Client: The target is a stress-response A/B barrel domain-containing protein from the Bacteroidota/Chlorobiota group: MLKHIVMFKLKEDYQGKDKSSLAKEIKEALEKLPSLIPQIKHYEVGINQLDDPRAYDIVLVSAFENKDELEIYRNHSAHKKTLEFILERALDAKVVDYFI

The starting antibody Fv is: VH: EVQLQESGPSLVKPSQTLSLTCSVTGDDLDNAYWSWIRKFPGNKLEYMGYITNTKKTYYHPSLKSRISITRDTSKNQHYLQLSSVTTEDTATYYCANYKDSYWGEGTLVTVSA VL: DIVLTQSPATLSVTPGDSVSLSCRASQSIFVNFHWYQQKSHESPRLLIKYAFFQASGIPSRFSGSGSGTDFTLSINSVETEDFGMYFCQQTLGRLLTFGGGTKLEIK

Here is the predicted structure of the unmutated complex.
Amino acid sequence: MLKHIVMFKLKEDYQGKDKSSLAKEIKEALEKLPSLIPQIKHYEVGINQLDDPRAYDIVLVSAFENKDELEIYRNHSAHKKTLEFILERALDAKVVDYFI
Amino acid sequence: EVQLQESGPSLVKPSQTLSLTCSVTGDDLDNAYWSWIRKFPGNKLEYMGYITNTKKTYYHPSLKSRISITRDTSKNQHYLQLSSVTTEDTATYYCANYKDSYWGEGTLVTVSA
Amino acid sequence: DIVLTQSPATLSVTPGDSVSLSCRASQSIFVNFHWYQQKSHESPRLLIKYAFFQASGIPSRFSGSGSGTDFTLSINSVETEDFGMYFCQQTLGRLLTFGGGTKLEIK
Repeated sequence: MLKHIVMFKLKEDYQGKDKSSLAKEIKEALEKLPSLIPQIKHYEVGINQLDDPRAYDIVLVSAFENKDELEIYRNHSAHKKTLEFILERALDAKVVDYFI
Repeated sequence: EVQLQESGPSLVKPSQTLSLTCSVTGDDLDNAYWSWIRKFPGNKLEYMGYITNTKKTYYHPSLKSRISITRDTSKNQHYLQLSSVTTEDTATYYCANYKDSYWGEGTLVTVSA
Repeated sequence: DIVLTQSPATLSVTPGDSVSLSCRASQSIFVNFHWYQQKSHESPRLLIKYAFFQASGIPSRFSGSGSGTDFTLSINSVETEDFGMYFCQQTLGRLLTFGGGTKLEIK
């Protein structure tokens, strides 16, 4: 199993929506992907709820069978559309990938 | 399809105010933020500033004392005013949506005595 | 100010060649980065958004890569309509900035 963990830091606002609204939109968009992409073995989206100057705003915790299945996910058209949607609203992202 | 068109005078005298209009068709002004960009002779691009759908403005620091961007939702237009122009303000002026999938055709403005 | 430095300033190629254009940011901007093309007598045209997404209607021979400070535009098999200016743009801050441009010209 390959764990794929991504944290996003969001803009304070985008097109009249505040950060909280952006996080909810992103969570909803991400949560549609498991029904479209069979390679996803685990998929959890969390919105940060505690104040910390180091905190990012939203996290994806996902799992795939191996590196090849992660690449199928990355190249899937639904994932690409969702990633573009996220990047319009994001300032930064950090990724950790590890085998279990 | 979204279209943007710049209009205004092509010649402005030094010390006067440059005034341009951007007419937007195919989208509502409230659905985006709207910006002005200029291209100097020699192909250098400068981002001048933008206006939000709540009428907040953000300007290039070098222009802050001279620039005004405004909008009129009823005409679906936004406007650039640049005061106290010099010959160094000669450029092609473009309007665009903010972060820029749509650009106008551009209008050359020459500042000359 | 975030400064974008494009290289080379001019790139002379024969149609059919594959080329890469470089843009370097003075600080990390993640993927808050776009590529534009401007042909003679036209307005700028968005090619690549967020470092690697092709804009609508852009041919597949154009691709982008990079993150952080170093970004690349690749053109696989240059066509005669591809000659012109290429500009990079950063979108991290509210104040957007452009690179100085790369001229792609026929050899």

Consultant: All structures and binding effects here come from computed models of the complex, not from measurements.

Client: Numbering runs sequentially along each chain, with H: and L: marking the antibody's heavy and light chains and target residues unprefixed. What does H:N31R/L:Y50E/L:R94N do?

Consultant: It is predicted to weaken binding greatly, so the start remains the parent sequence. Originally, L:Y50 rests against L87 and E88, while H:N31 and L:R94 graze Q15 and D13, respectively. The variant cannot be placed reliably on the target. Glutamate near E88 could cause repulsion, but no substitution is isolated.

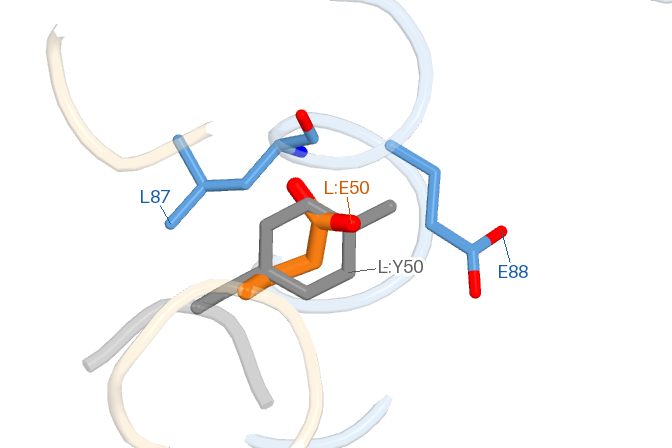
L:Y50E beside L87 and E88, with the old side chain gray, the new one orange and target residues blue. Only one of the repeated predictions is pictured each time, with dashes for its possible hydrogen bonds; only those that persist from model to model count as bonds in the text.

Client: What about H:D100L/L:T91S/L:R94K?

Consultant: This is predicted to improve binding and becomes the parent sequence. L:K94 forms a salt bridge with D13, which arginine only brushes. L:S91 just reaches K11, and neither residue at H:100 makes a lasting contact. Elsewhere, H:K99 trades an unfavorable approach to K11 for a salt bridge with E88, L:K49 settles against E84, and L:N32 loses its hydrogen bond to the L91 backbone. Better charge pairing may explain the combined gain.

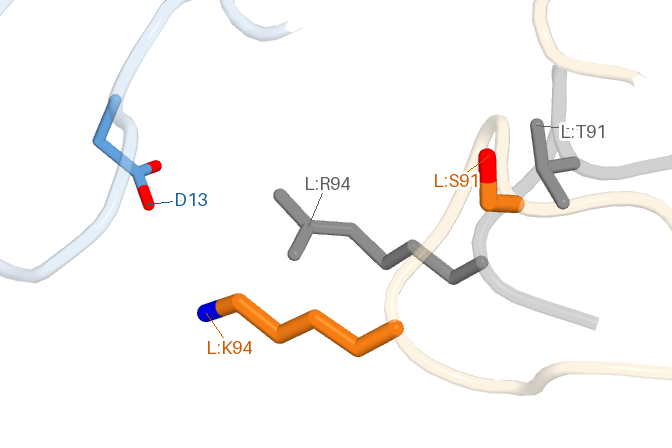
L:R94K and L:T91S, shown with D13.

Client: How does L:F30Y fare?

Consultant: The variant is expected to be a weaker binder and is dropped. Both rings lie against L87, L91, D92 and A93, so the contacts do not explain the loss. The added hydroxyl may be costly to bury there.

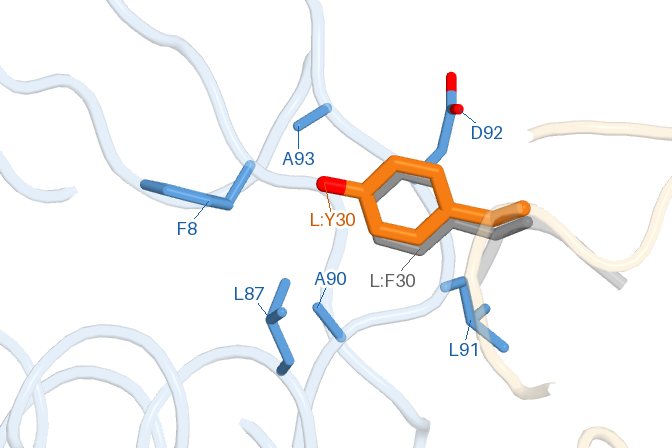
L:F30Y among F8, L87 and A90 through A93.

Client: And L:N32Q/L:Y50M?

Consultant: Predicted binding is about the same, so the parent sequence stays. L:Q32 keeps asparagine's hydrogen bonds to K11 and the A90 backbone and adds one to the L87 backbone. H:Y33 and L:S91 also gain hydrogen bonds. L:M50 still covers L87 and E88 but loses tyrosine's contact with E84, so gains and losses may cancel.

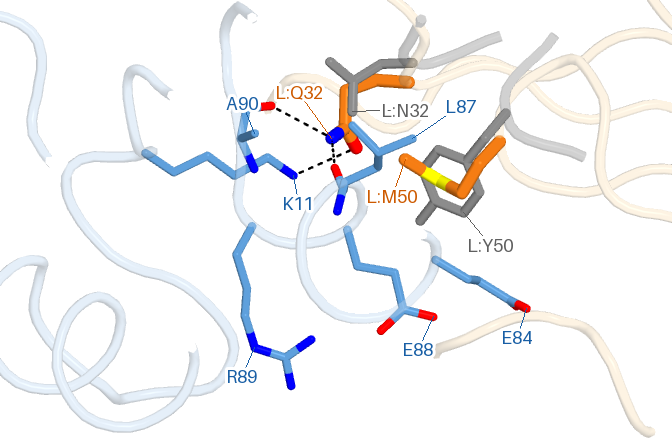
L:N32Q/L:Y50M with K11, E84 and L87 through A90.

Client: What happens with the reversion L:K94R?

Consultant: It leaves predicted binding essentially unchanged and is not adopted. In this background either positive side chain pairs with D13, suggesting that lysine itself is not what makes the second round's difference.

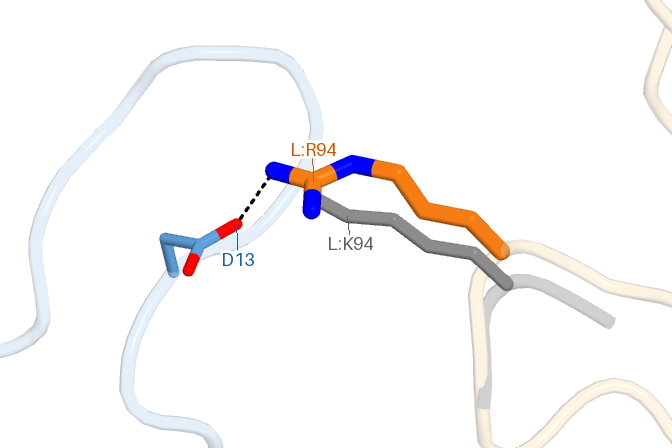
L:K94R beside D13.

Client: What does H:Y98F/L:Y50D/L:S91F do?

Consultant: It is predicted to impair binding severely and is discarded. In the parent sequence, L:Y50 covers E84, L87 and E88, L:S91 grazes K11, and H:Y98 has no consistent partner. No dependable binding arrangement emerges for the variant. As in the first round, an acid replaces a ring beside target glutamates, a plausible cause, although added bulk at L:91 could also matter.

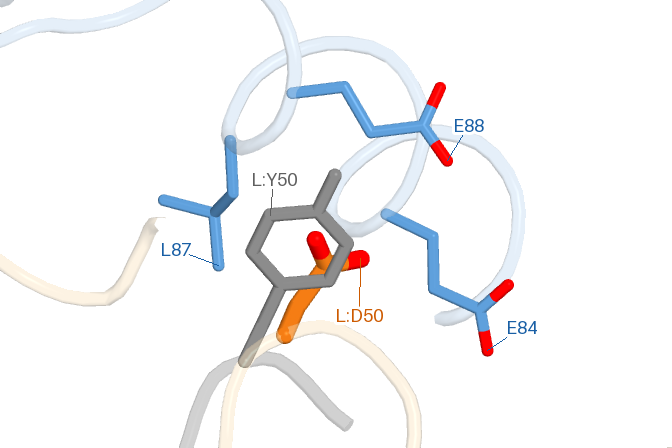
L:Y50D with E84, L87 and E88.

Client: How about H:Y33N?

Consultant: This substitution is predicted to strengthen binding and is carried forward. Tyrosine leans on Q15, whereas asparagine hydrogen-bonds to it. H:Y98 now meets Y14 and Q15, and the L:S91 backbone bonds to K11, though L:F53 loses contact with K80. A small amide may suit the polar Q15 while letting this target loop settle closer.

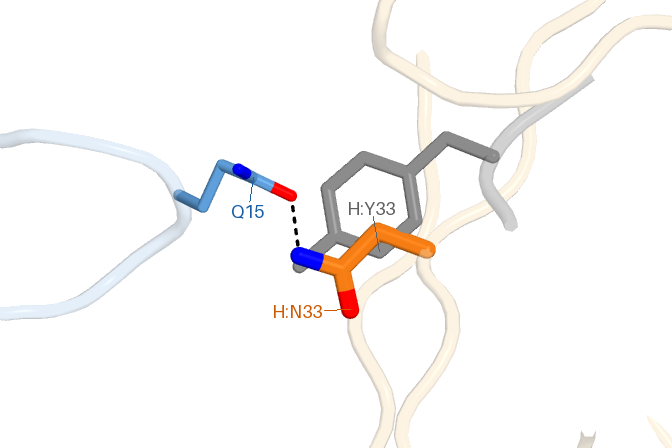
H:Y33N beside Q15.

Client: And H:Y98F alone?

Consultant: No real change in binding is predicted, and the parent sequence stands. Phenylalanine sits against Y14 and Q15 just as tyrosine does, so the hydroxyl appears dispensable.

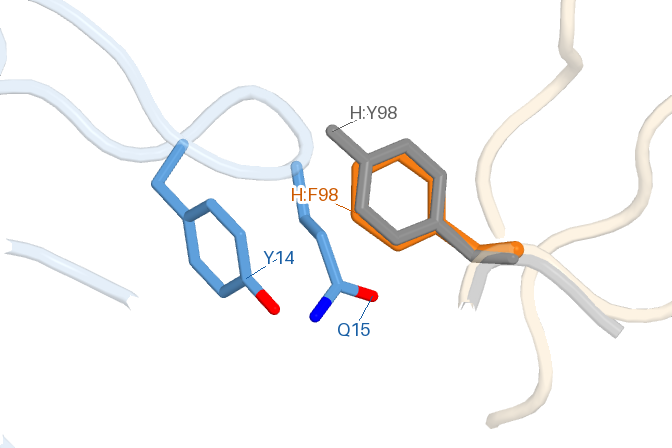
H:Y98F with Y14 and Q15.

Client: What if it comes as part of H:Y98F/L:F52L/L:S91G?

Consultant: That variant is expected to be a much weaker binder and is set aside. H:F98 keeps its contacts and is neutral alone, which points toward the light chain. There, L:52 loses its faint touch on L87, L:91 its backbone hydrogen bond to K11, and L:F53 its contact with E84. Glycine may loosen its loop, but its effect cannot be separated from leucine's.

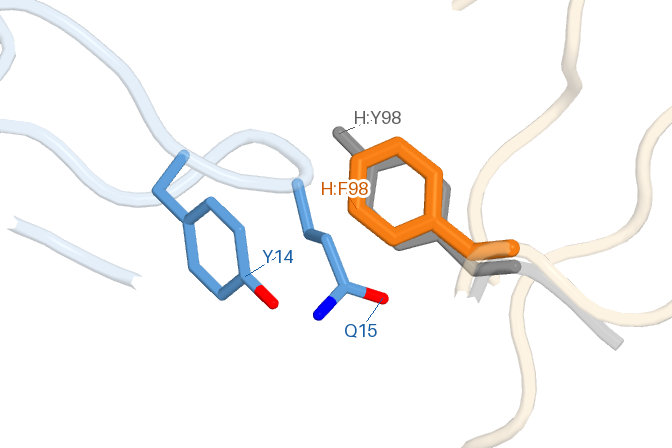
H:Y98F beside Y14 and Q15.

Client: What comes of H:K56L/H:Y98I/L:N32D?

Consultant: Binding is predicted to weaken sharply, so the parent sequence stays. H:L56 cannot make lysine's hydrogen bond to the G16 backbone, and H:I98 holds Q15 but loses Y14. L:D32 forms a salt bridge with K11 in place of hydrogen bonds to K11 and the A90 backbone. The new charge pair apparently cannot offset these losses.

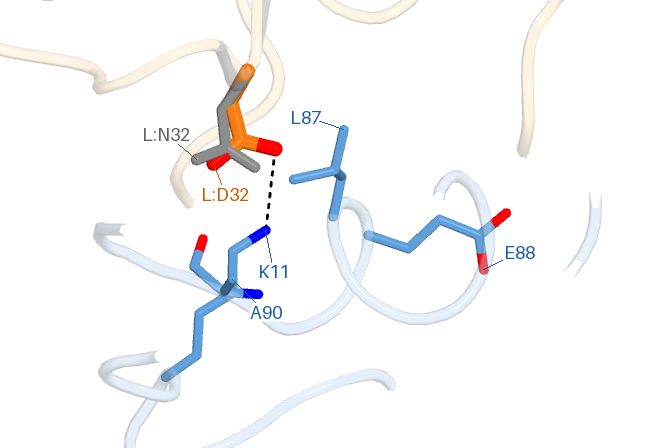
L:N32D with K11, L87, E88 and A90.

Client: How does H:Y98F/L:L92Y compare?

Consultant: It is expected to be a stronger binder and becomes the parent sequence. H:F98 still meets Y14 and Q15, and L:Y92 lies against L91 as leucine does. H:T52 and H:K56 gain packing against Q15 and G16, respectively, while L:N32 loses its bond to K11. Since H:Y98F alone is neutral, L:L92Y probably supplies the gain, perhaps by offering L91 a broader surface.

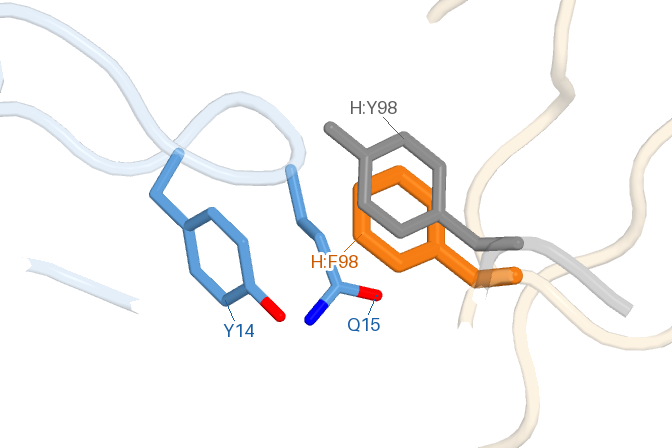
H:Y98F shown with Y14 and Q15.

Client: What about H:F98H/L:Y50R/L:K94N?

Consultant: This set is predicted to impair binding greatly and is not kept. L:R50 retains tyrosine's contacts and adds salt bridges to E84 and E88, while L:N94 hydrogen-bonds to D13, which lysine by now only skims. However, H:H98 loses Y14, and packing of H:K56 against G16 and L:K49 against E84 disappears. The contacts do not readily explain so large a drop; possibly the new polar pairs fail to repay the cost of shedding water.

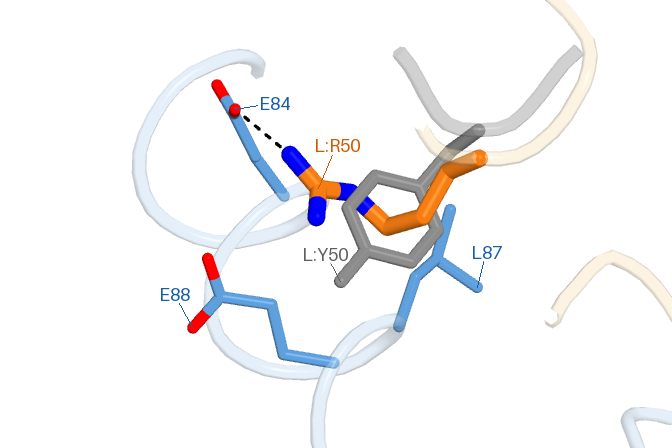
L:Y50R with E84, L87 and E88.

Client: And L:N32Q/L:F53L?

Consultant: The pair is predicted to weaken binding, leaving the parent sequence in place. L:Q32 keeps the bond to the A90 backbone and adds others to K11 and the L87 backbone. But where L:F53 spans K80, L83 and E84, leucine reaches only E84. Lost coverage of the helix is a likely cause, though it is not isolated.

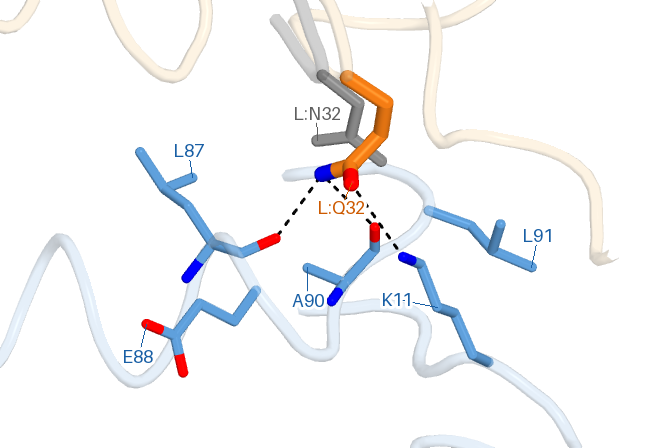
L:N32Q with K11, L87, E88, A90 and L91.

Client: What does H:N33W/L:N32Q/L:F53L give?

Consultant: It is expected to be a weaker binder and is dropped. L:Q32 again adds a bond to the L87 backbone, and L:L53 again loses K80 and L83, although L:F52 now meets L83 and L87. H:W33 touches Q15 without asparagine's hydrogen bond, while H:T52 loses Q15 and H:K56 loses G16. Both chains may contribute to the decline.

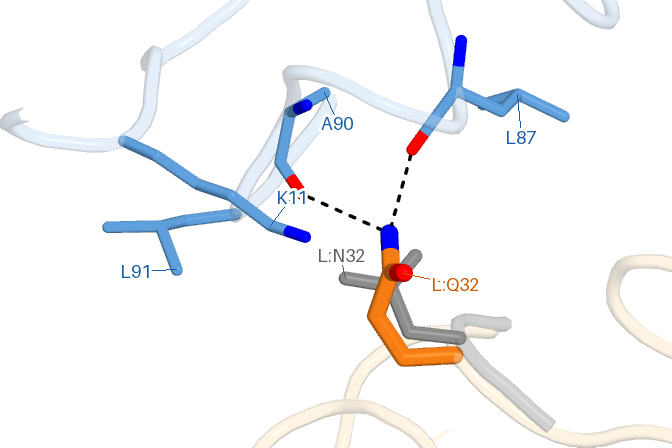
L:N32Q with K11, L87, A90 and L91.

Client: And H:N33W by itself?

Consultant: It is predicted to impair binding and is not adopted. Tryptophan lies against Q15 and G16, but the hydrogen bond to Q15 goes, as do the same H:T52 and H:K56 contacts. With tyrosine also trailing asparagine, a large ring here seems to hinder the fit around this loop.

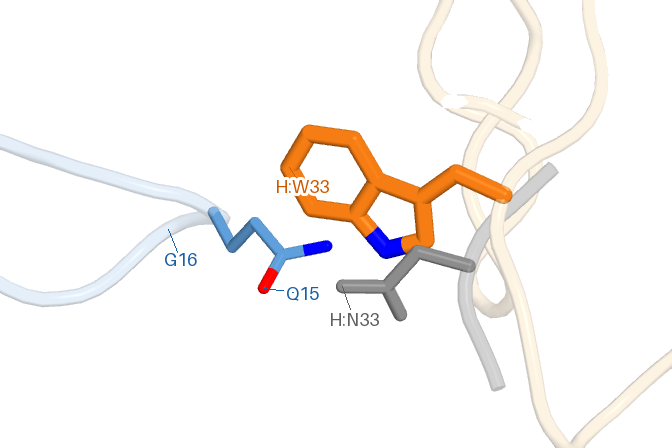
H:N33W beside Q15 and G16.

Client: Which design comes out best overall?

Consultant: The one carrying H:Y33N/H:Y98F/H:D100L/L:T91S/L:L92Y/L:R94K. Its interface is confidently modelled, and it is expected to be a much stronger binder than the start: VH: EVQLQESGPSLVKPSQTLSLTCSVTGDDLDNANWSWIRKFPGNKLEYMGYITNTKKTYYHPSLKSRISITRDTSKNQHYLQLSSVTTEDTATYYCANFKLSYWGEGTLVTVSA VL: DIVLTQSPATLSVTPGDSVSLSCRASQSIFVNFHWYQQKSHESPRLLIKYAFFQASGIPSRFSGSGSGTDFTLSINSVETEDFGMYFCQQSYGKLLTFGGGTKLEIK

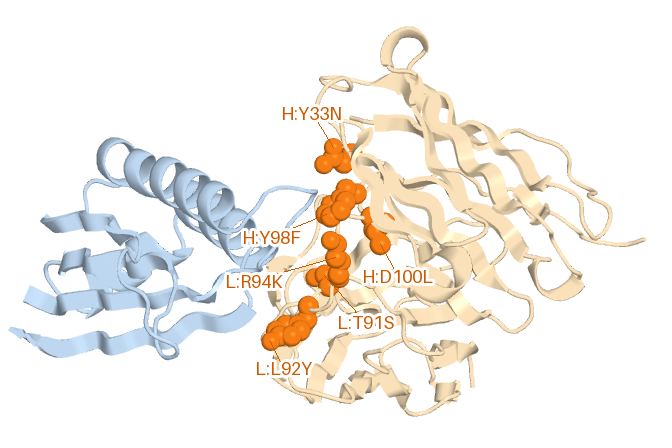
The whole final complex, with the target pale blue, the binder pale orange and side chains that differ from the start as orange spheres.

Client: So what does this target want from a binder?

Consultant: Along the helix from K80 to E88 and the following strand, the predictions favor aromatic coverage by L:F30, L:Y50, L:F53 and L:Y92. Methionine at L:50 is tolerated alongside L:Q32. Positive side chains at L:K49 and H:K99 pair with E84 and E88, and lysine or arginine serves near D13.

At the Y14 to G16 loop, they favor a small amide at H:33 and phenylalanine or tyrosine at H:98, with H:K56 bonding to the G16 backbone. L:N32 and L:S91 add hydrogen bonds to A90 and K11.

They disfavor large rings at H:33 and tyrosine at L:30. Evidence from combined substitutions, which is less certain, also argues against either charge at L:50, leucine at L:53, glycine or phenylalanine at L:91, and giving up contact with Y14. Extra salt bridges or hydrogen bonds do not improve predicted binding in the variants that lose aromatic contact with Y14 or L83.